Biochemist: Which surface of the target does this nanobody cover? The target is an archaeal polymerase nucleotidyl transferase domain-containing protein.

Its sequence is: MGSPTDGLVRRLQRFRRKVAGRYKIERMILFGSYARGRTHRFSDVDLIVVSPRFRRKNISARASPLYLEWDLELPVDFLCYTPEEFEALSKRPSLVREALGEGITIPV

The starting nanobody is: QLQLVESGGGLVQAGGSLRLSCTASGSAGNMGWFRQGPGKEREFVAVIKPTGGIKIYVDSVKGRFTISRDNAKNTLYLQMNSLKSEDTAVYYCAAVDEEDLGLVYWGKGTRVTVSS

Folding the sequences together gives this model.
């Protein structure tokens, strides 16, 4: 039997495939308590999503379609960045840099 | 173009109930409710699939709010019970286009004010 995190990664991979074509997702990274394996029943699934489709969109407009497509019965928090924003944040202290170090990349 | 018209907002005392409706001009994919409180970004409240079988809520409203839809009437509902002052917000209906799944339509919102 796989770990709870392994099961979550497989479910997130399915979600990514579901939305990838419509949203041109370049990266999806699980971070926070689920990535560290230290969850309780109220832990959020924390996801970074990187897409060029987020250009010219405010923060609310970026995440709204993902919330509408979200099909896991778990609370979720989406952090949505353009590739340019993600690259810039990766080069300084940020949640993005922490996620690159301890996060789990969700494959296609 | 899909048009969404919300109704049912108003002033209600804490502990009270309110039912929001959103009528779409045609068929839609997933539909949901979002809200924007003063000084905050628009936040997710609830989403419901076209079949009505899968409903997802933000934790702060679980057990108090119920999302539902009547596809014959192209109408989305939000039953809000045990209302709290922190539920004060403009509530927006959202829908995904059936053909272009990257296209989201928004209503203009209906204001809910919960007085203590």
């Amino acid at each position: 039997m796989g770990s709870p995190t392994d099961g979550l990664v497989r479910r997130l991979q399915r979600f990514r495939r579901k939305v990838a074509g419509r949203y041109k997702i370049e990266r999806m990274i699980l971070f926070g308590s689920y990535a560290r394996g230290r969850t309780h029943r109220f832990s959020d699934v924390d996801l970074i999503v990187v897409s060029p489709r987020f250009r010219r969109k405010n923060i609310s407009a970026r995440a709204s379609p993902l919330y509408l497509e979200w099909d896991l019965e778990l609370p979720v928090d989406f952090l949505c960045y353009t590739p340019e924003e993600f690259e810039a944040l990766s080069k300084r202290p940020s949640l993005v840099r922490e996620a690159l170090g301890e996060g789990i990349t969700i494959p296609v | 173009q899909l048009q969404l018209v919300e109704s049912g907002g108003g002033l209600v005392q804490a502990g009270g109930s309110l039912r929001l409706s959103c009528t779409a001009s045609g068929s839609a994919g997933n539909m949901g409710w979002f809200r924007q409180g003063p000084g905050k970004e628009r936040e997710f409240v609830a989403v419901i699939k076209p079949t009505g079988g899968i409903k997802i809520y933000v934790d702060s409203v679980k057990g108090r709010f119920t999302i539902s839809r009547d596809n014959a009437k192209n109408t989305l509902y939000l039953q809000m019970n045990s209302l709290k002052s922190e539920d004060t917000a403009v509530y927006y209906c959202a829908a995904v286009d059936e053909e272009d799944l990257g296209l989201v339509y928004w209503g203009k919102g209906t204001r809910v004010t919960v007085s203590s």

Structural biologist: The site is a patch of helices and neighbouring loops, with both hydrophobic and charged side chains. Every structure and outcome here is a computed prediction, and none comes from an assay. Numbering runs sequentially along each chain, with no antibody scheme.

Biochemist: What happens with V47K, at the start of the nanobody's CDR2?

Structural biologist: It is predicted to be beneficial. The starting design cannot be placed reliably on the target, so V47 has no contacts to compare. K47 lies against target L68 and hydrogen bonds to the backbone of target L68 and W70. Lysine probably suits this spot because its hydrocarbon stem can rest on the leucine while its amine reaches backbone carbonyls. This variant becomes the best design so far.

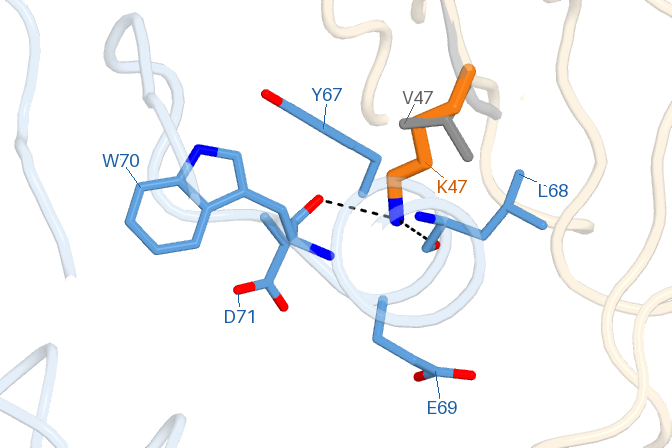
V47K beside target L68, W70 and D71, with the old side chain in gray, the new one in orange and target residues in blue. These views use one predicted model apiece and draw its polar contacts as dashes; the text counts only contacts that most of the models share.

Biochemist: How about V104A, in CDR3?

Structural biologist: That is predicted to be strongly deleterious. V104 sits against target P65 and L68, and with alanine no convincing complex forms. Removing two methyl groups likely takes away needed cover from this hydrophobic stretch of helix. Valine stays.

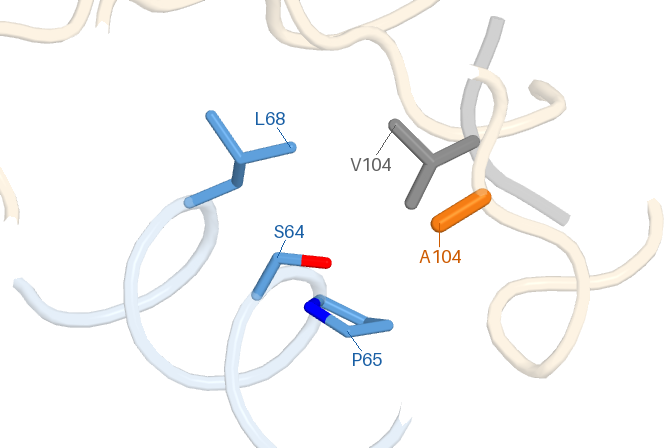
V104A with target S64, P65 and L68.

Biochemist: And K47L?

Structural biologist: Leucine is predicted to be strongly deleterious, leaving the nanobody's position uncertain. It could in principle touch target L68 as K47 does, but its side chain cannot hydrogen bond to the backbone of target L68 and W70. Hydrophobic contact alone seems insufficient, and K47 is kept.

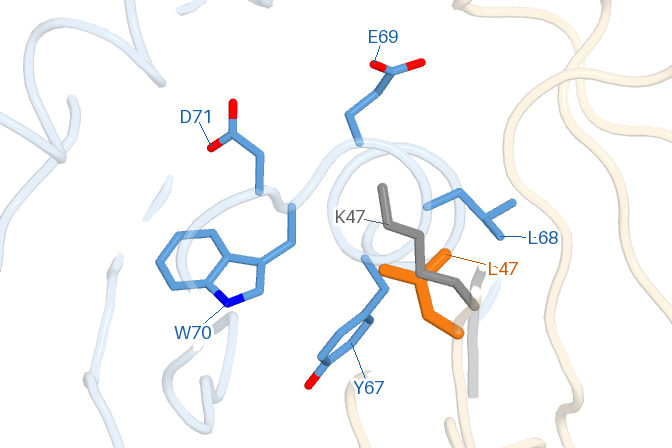
K47L beside the target segment from Y67 to D71.

Biochemist: What does K49R do, further into CDR2?

Structural biologist: It is predicted to be beneficial, and it is carried forward. Both lysine and arginine form a salt bridge with target D71, and both sit near the positive charge of target K18. The difference appears nearby, where binder K47 gains its own salt bridge to target D71. The benefit may come from having two basic side chains engage that carboxylate.

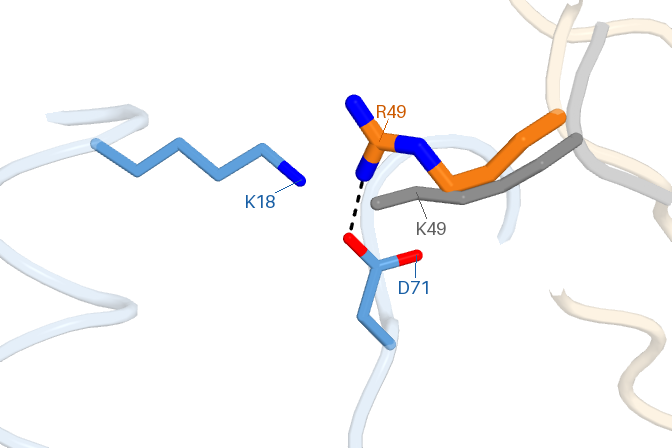
K49R with target K18 and D71.

Biochemist: Over in CDR1, how does N30Y fare?

Structural biologist: The prediction is strongly deleterious, so asparagine remains. N30 rests on target L68 and hydrogen bonds to that residue's backbone and to target E69. The tyrosine variant has no dependable binding mode. Its ring is probably too large for a place where a short amide makes close polar contacts.

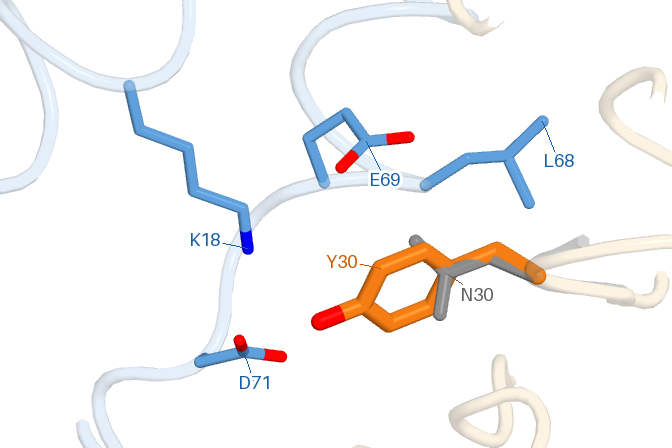
N30Y, overlaid on the earlier design's pose, near target K18, L68, E69 and D71.

Biochemist: What about I56W, on the strand leaving CDR2?

Structural biologist: This substitution is predicted to be strongly deleterious and is dropped. I56 lies against target D71 and E73, whereas tryptophan gives no trustworthy complex. An indole may not fit against that target loop, though there is no reliable structure to confirm it.

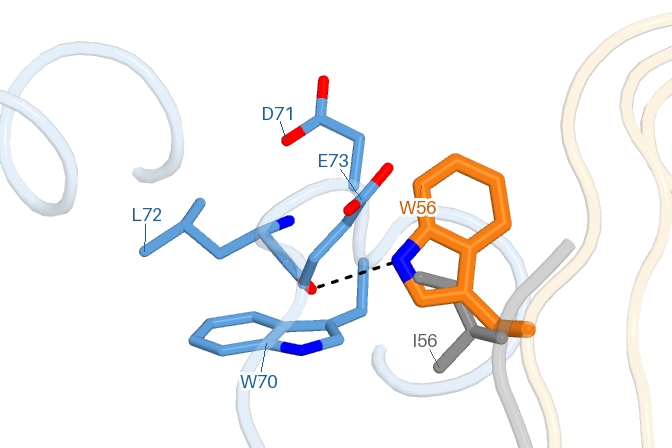
I56W beside target W70, D71, L72 and E73.

Biochemist: And R49Y?

Structural biologist: Tyrosine there is predicted to be strongly deleterious, with no clear placement of the nanobody. It removes the positive charge near target K18, but it cannot replace the salt bridge from R49 to target D71. I infer that the attraction is worth more than the repulsion costs. Arginine is retained.

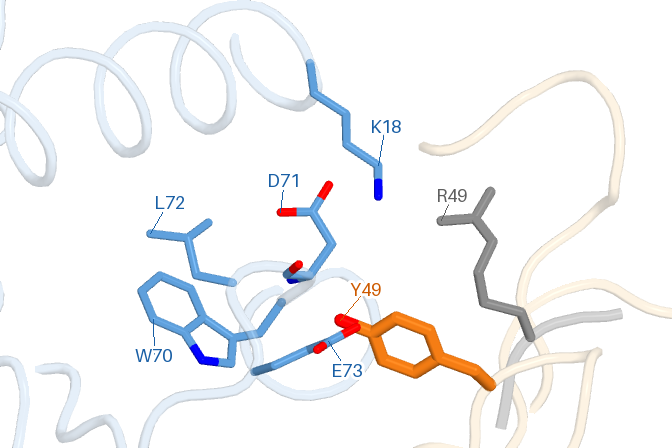
R49Y with target K18 and the loop from W70 to E73.

Biochemist: What is the effect of N30D?

Structural biologist: It is predicted to be deleterious, though less so than N30Y. D30 still touches target L68, but the hydrogen bonds to that backbone and to target E69 are gone. Aspartate has asparagine's shape without its hydrogen bond donor, and it puts a negative charge beside target E69, which together plausibly explain the loss. Binder L101 picks up a contact with target G21, but the best design so far keeps N30.

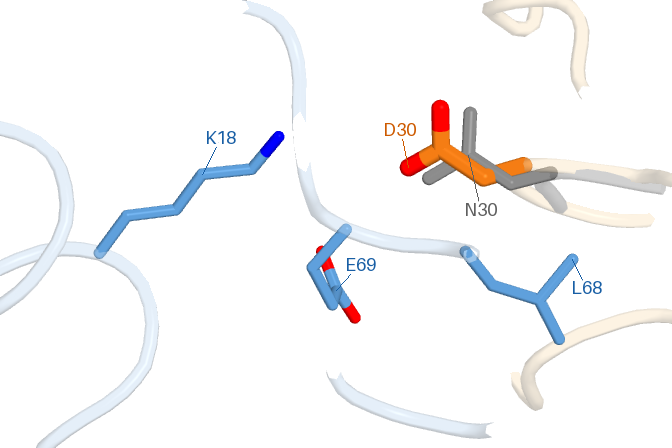
N30D near target K18, L68 and E69.

Biochemist: How does G32R do, where CDR1 meets the framework?

Structural biologist: It is strongly deleterious in the prediction. G32 only grazes target L68, and with arginine the complex is no longer well defined. The absence of a side chain may be what leaves room for that leucine. Glycine stays.

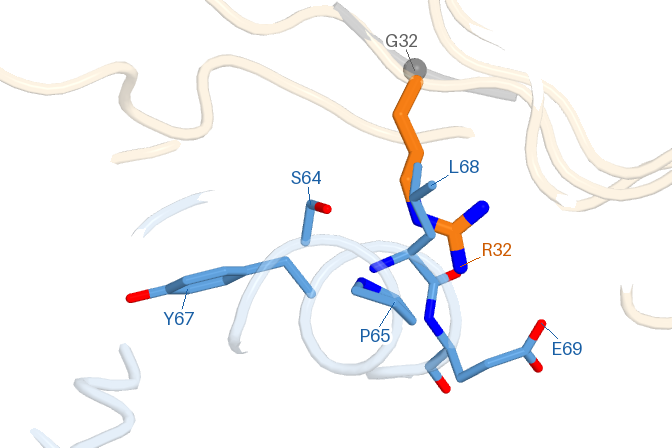
G32R, overlaid on the earlier design's pose, with target S64, P65, Y67, L68 and E69.

Biochemist: What about M31F in CDR1 together with G102F in CDR3?

Structural biologist: The pair is predicted to be deleterious and is set aside. Binder position 31 hardly reaches target L68 with either side chain. G102 only brushes target R22, Y23 and P65, while F102 settles against target Y23, R53, F54 and K57, and binder D100 gains a salt bridge to target R53. These added contacts do not explain the loss, and this variant cannot separate the two substitutions.

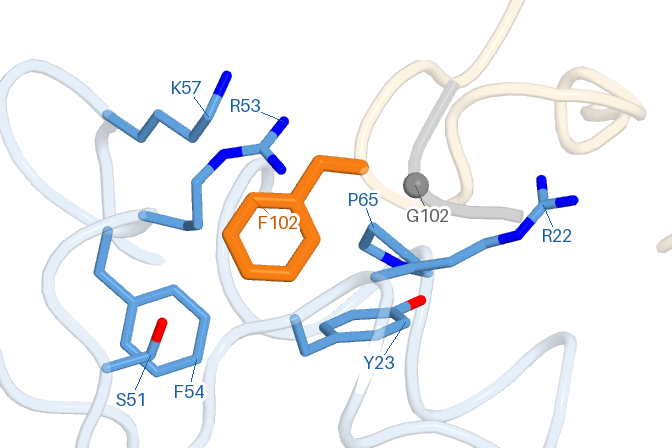
G102F among target residues including Y23, R53, F54 and K57.

Biochemist: And V96P with L101P, both in CDR3?

Structural biologist: Together they are predicted to be beneficial, and both enter the best design so far. P96 touches target L68 as valine does. P101 keeps leucine's contact with target R22 and its backbone hydrogen bond to target Y23, and it adds packing against that tyrosine. Meanwhile, binder N30 loses its hydrogen bond to target E69. Proline restricts the backbone, so the pair may hold CDR3 in a suitable shape, but neither can be credited alone.

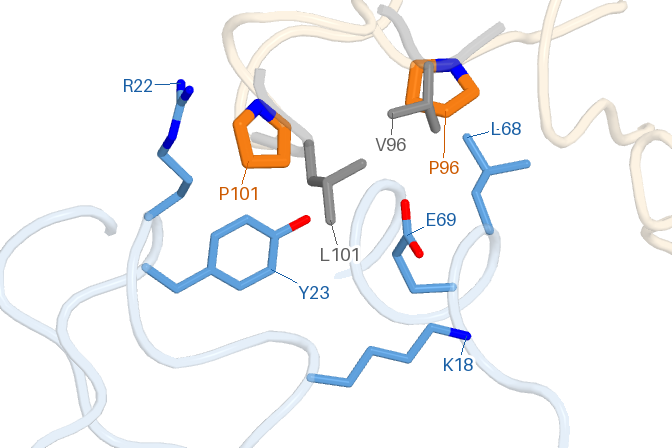
V96P and L101P with target K18, R22, Y23, L68 and E69.

Biochemist: What does G102F do by itself on that design?

Structural biologist: Here it is predicted to be beneficial, and it is kept. Glycine makes only glancing contact with target Y23, K57 and P65. Phenylalanine nestles against target Y23, R53, F54 and K57, where aromatic rings and the stems of basic side chains probably offer a good hydrophobic seat. Binder P96 loses its contact with target L68. The contrast with the earlier pair could reflect the absence of M31F, the presence of the prolines, or both.

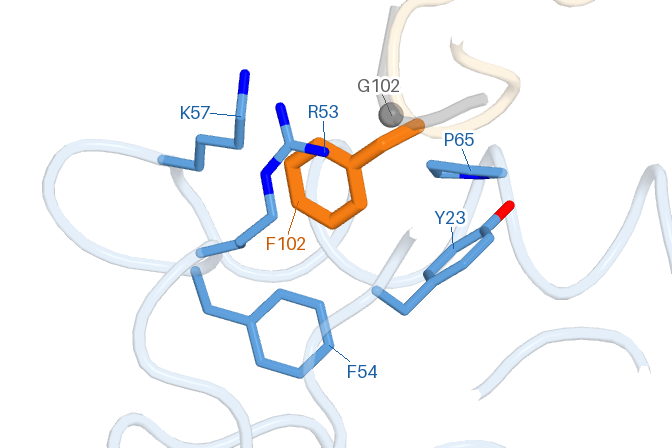
G102F with target Y23, R53, F54, K57 and P65.

Biochemist: How about I54S in CDR2, combined with P101L?

Structural biologist: That combination is predicted to be deleterious, so I54 and P101 remain. I54 leans on target D71, which the shorter serine scarcely reaches. L101 keeps the backbone hydrogen bond to target Y23 and lies against target Y23 and E69, whereas P101 lies against target R22. Binder N30 regains its hydrogen bond to target E69, but binder K47 comes near the like charge of target K18, and binder F102 loses contact with target K57. Either substitution could be responsible.

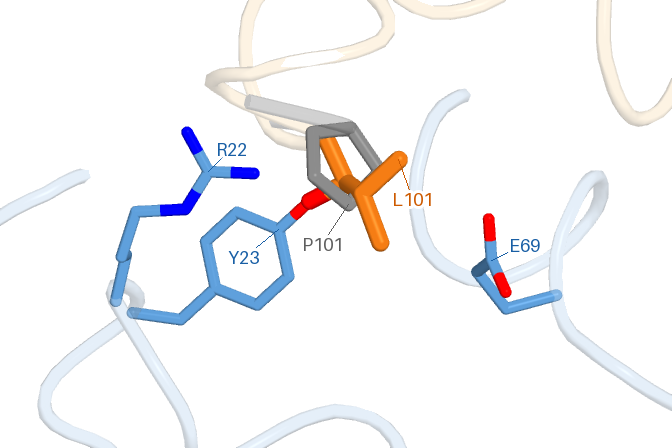
P101L beside target R22, Y23 and E69.

Biochemist: What happens with K47V in this background?

Structural biologist: Returning to valine is predicted to be strongly deleterious. V47 still touches target L68, but it lacks lysine's hydrogen bonds to the backbone of target L68 and W70 and its salt bridge to target D71. The effects spread: binder R49 loses its salt bridge and binder I54 its packing with target D71, while binder N30 stops packing against target L68. New contacts from binder R49 to the backbone of target L68, and from binder P96 to the same leucine, do not compensate. K47 appears to organize its neighbours, and it stays.

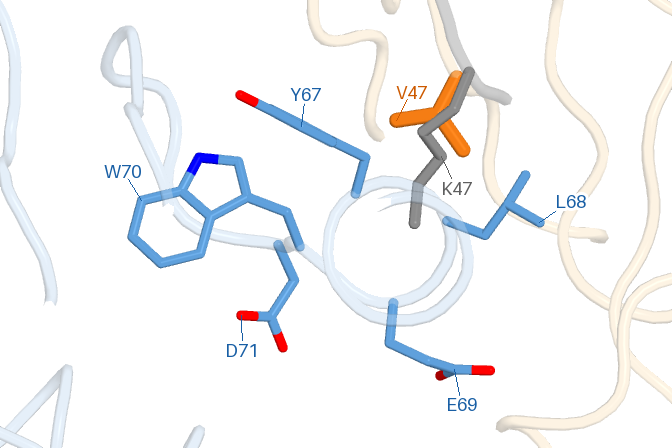
K47V with target Y67, L68, E69, W70 and D71.

Biochemist: And G32F?

Structural biologist: A strongly deleterious effect is predicted, and glycine is retained. G32 sits just within reach of target L68, while F32 yields no credible arrangement of the two proteins. A charged side chain and an aromatic one both fare badly here, which points to a lack of space.

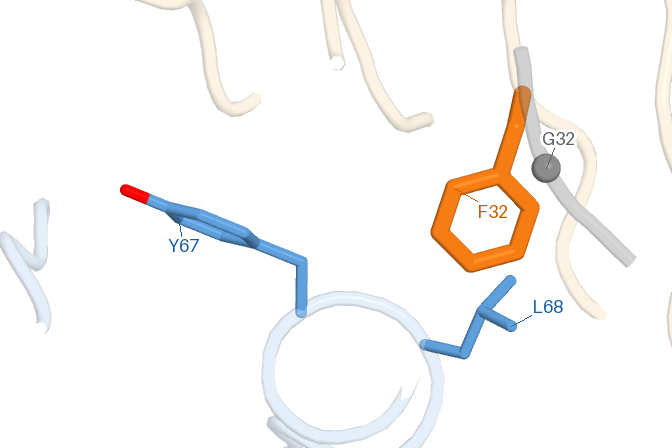
G32F next to target Y67 and L68.

Biochemist: What about K47W?

Structural biologist: Tryptophan is predicted to be strongly deleterious and is not adopted. The nanobody cannot be positioned with any certainty. A rigid, uncharged indole cannot form lysine's salt bridge to target D71, and it is unlikely to reach the backbone of both target L68 and W70.

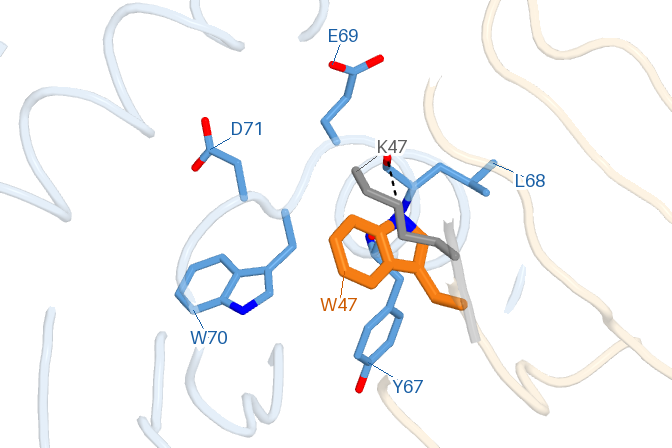
K47W against target residues Y67 through D71.

Biochemist: And K47Y?

Structural biologist: It too is predicted to be strongly deleterious, again without a reliable complex, so lysine remains. Tyrosine can donate a hydrogen bond, but that does not appear to be enough. The contacts with target L68, W70 and D71 seem to call for a slender, flexible side chain with a positive tip, which valine, leucine, tryptophan and tyrosine all lack.

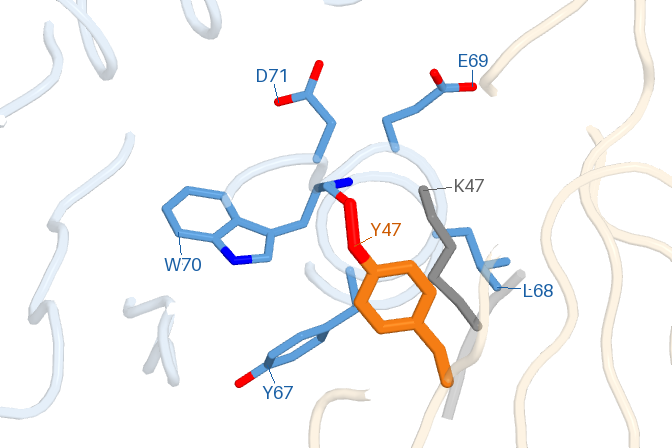
K47Y near target L68, W70 and D71.

Biochemist: Which design ranks best overall?

Structural biologist: The one carrying V47K, K49R, V96P, L101P and G102F. Together these are predicted to be strongly beneficial relative to the start, and the interface is modelled with confidence.

Its sequence is: QLQLVESGGGLVQAGGSLRLSCTASGSAGNMGWFRQGPGKEREFVAKIRPTGGIKIYVDSVKGRFTISRDNAKNTLYLQMNSLKSEDTAVYYCAAPDEEDPFLVYWGKGTRVTVSS

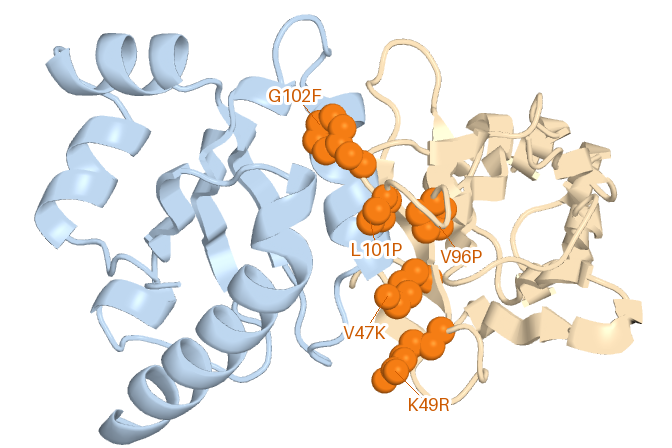
The whole final complex, with the target in pale blue, the binder in pale orange and the side chains that differ from the start as orange spheres.

Biochemist: So what does this target want from a binder?

Structural biologist: The predictions favor hydrophobic cover over the target helix around L68. Binder V104 lies on target P65 and L68. Binder F34 meets target S64, Y67 and L68, binder F44 meets target Y67, and binder W106 meets target S64, although no variant tests these aromatics.

Beside that patch, they favor hydrogen bond donors for the target backbone and positive charge for target D71. In the binder, that means asparagine at 30, lysine at 47 and arginine at 49, with I54 and I56 resting against the target loop. In CDR3, they favor phenylalanine at 102 against target Y23, R53, F54 and K57, in a loop with prolines at 96 and 101 and a salt bridge from binder D100 to target R53.

They argue against bulky side chains at binder positions 30, 32 and 56, a negative charge beside target E69, trimming binder V104 to alanine, and giving up the positive charge at binder position 47 or 49.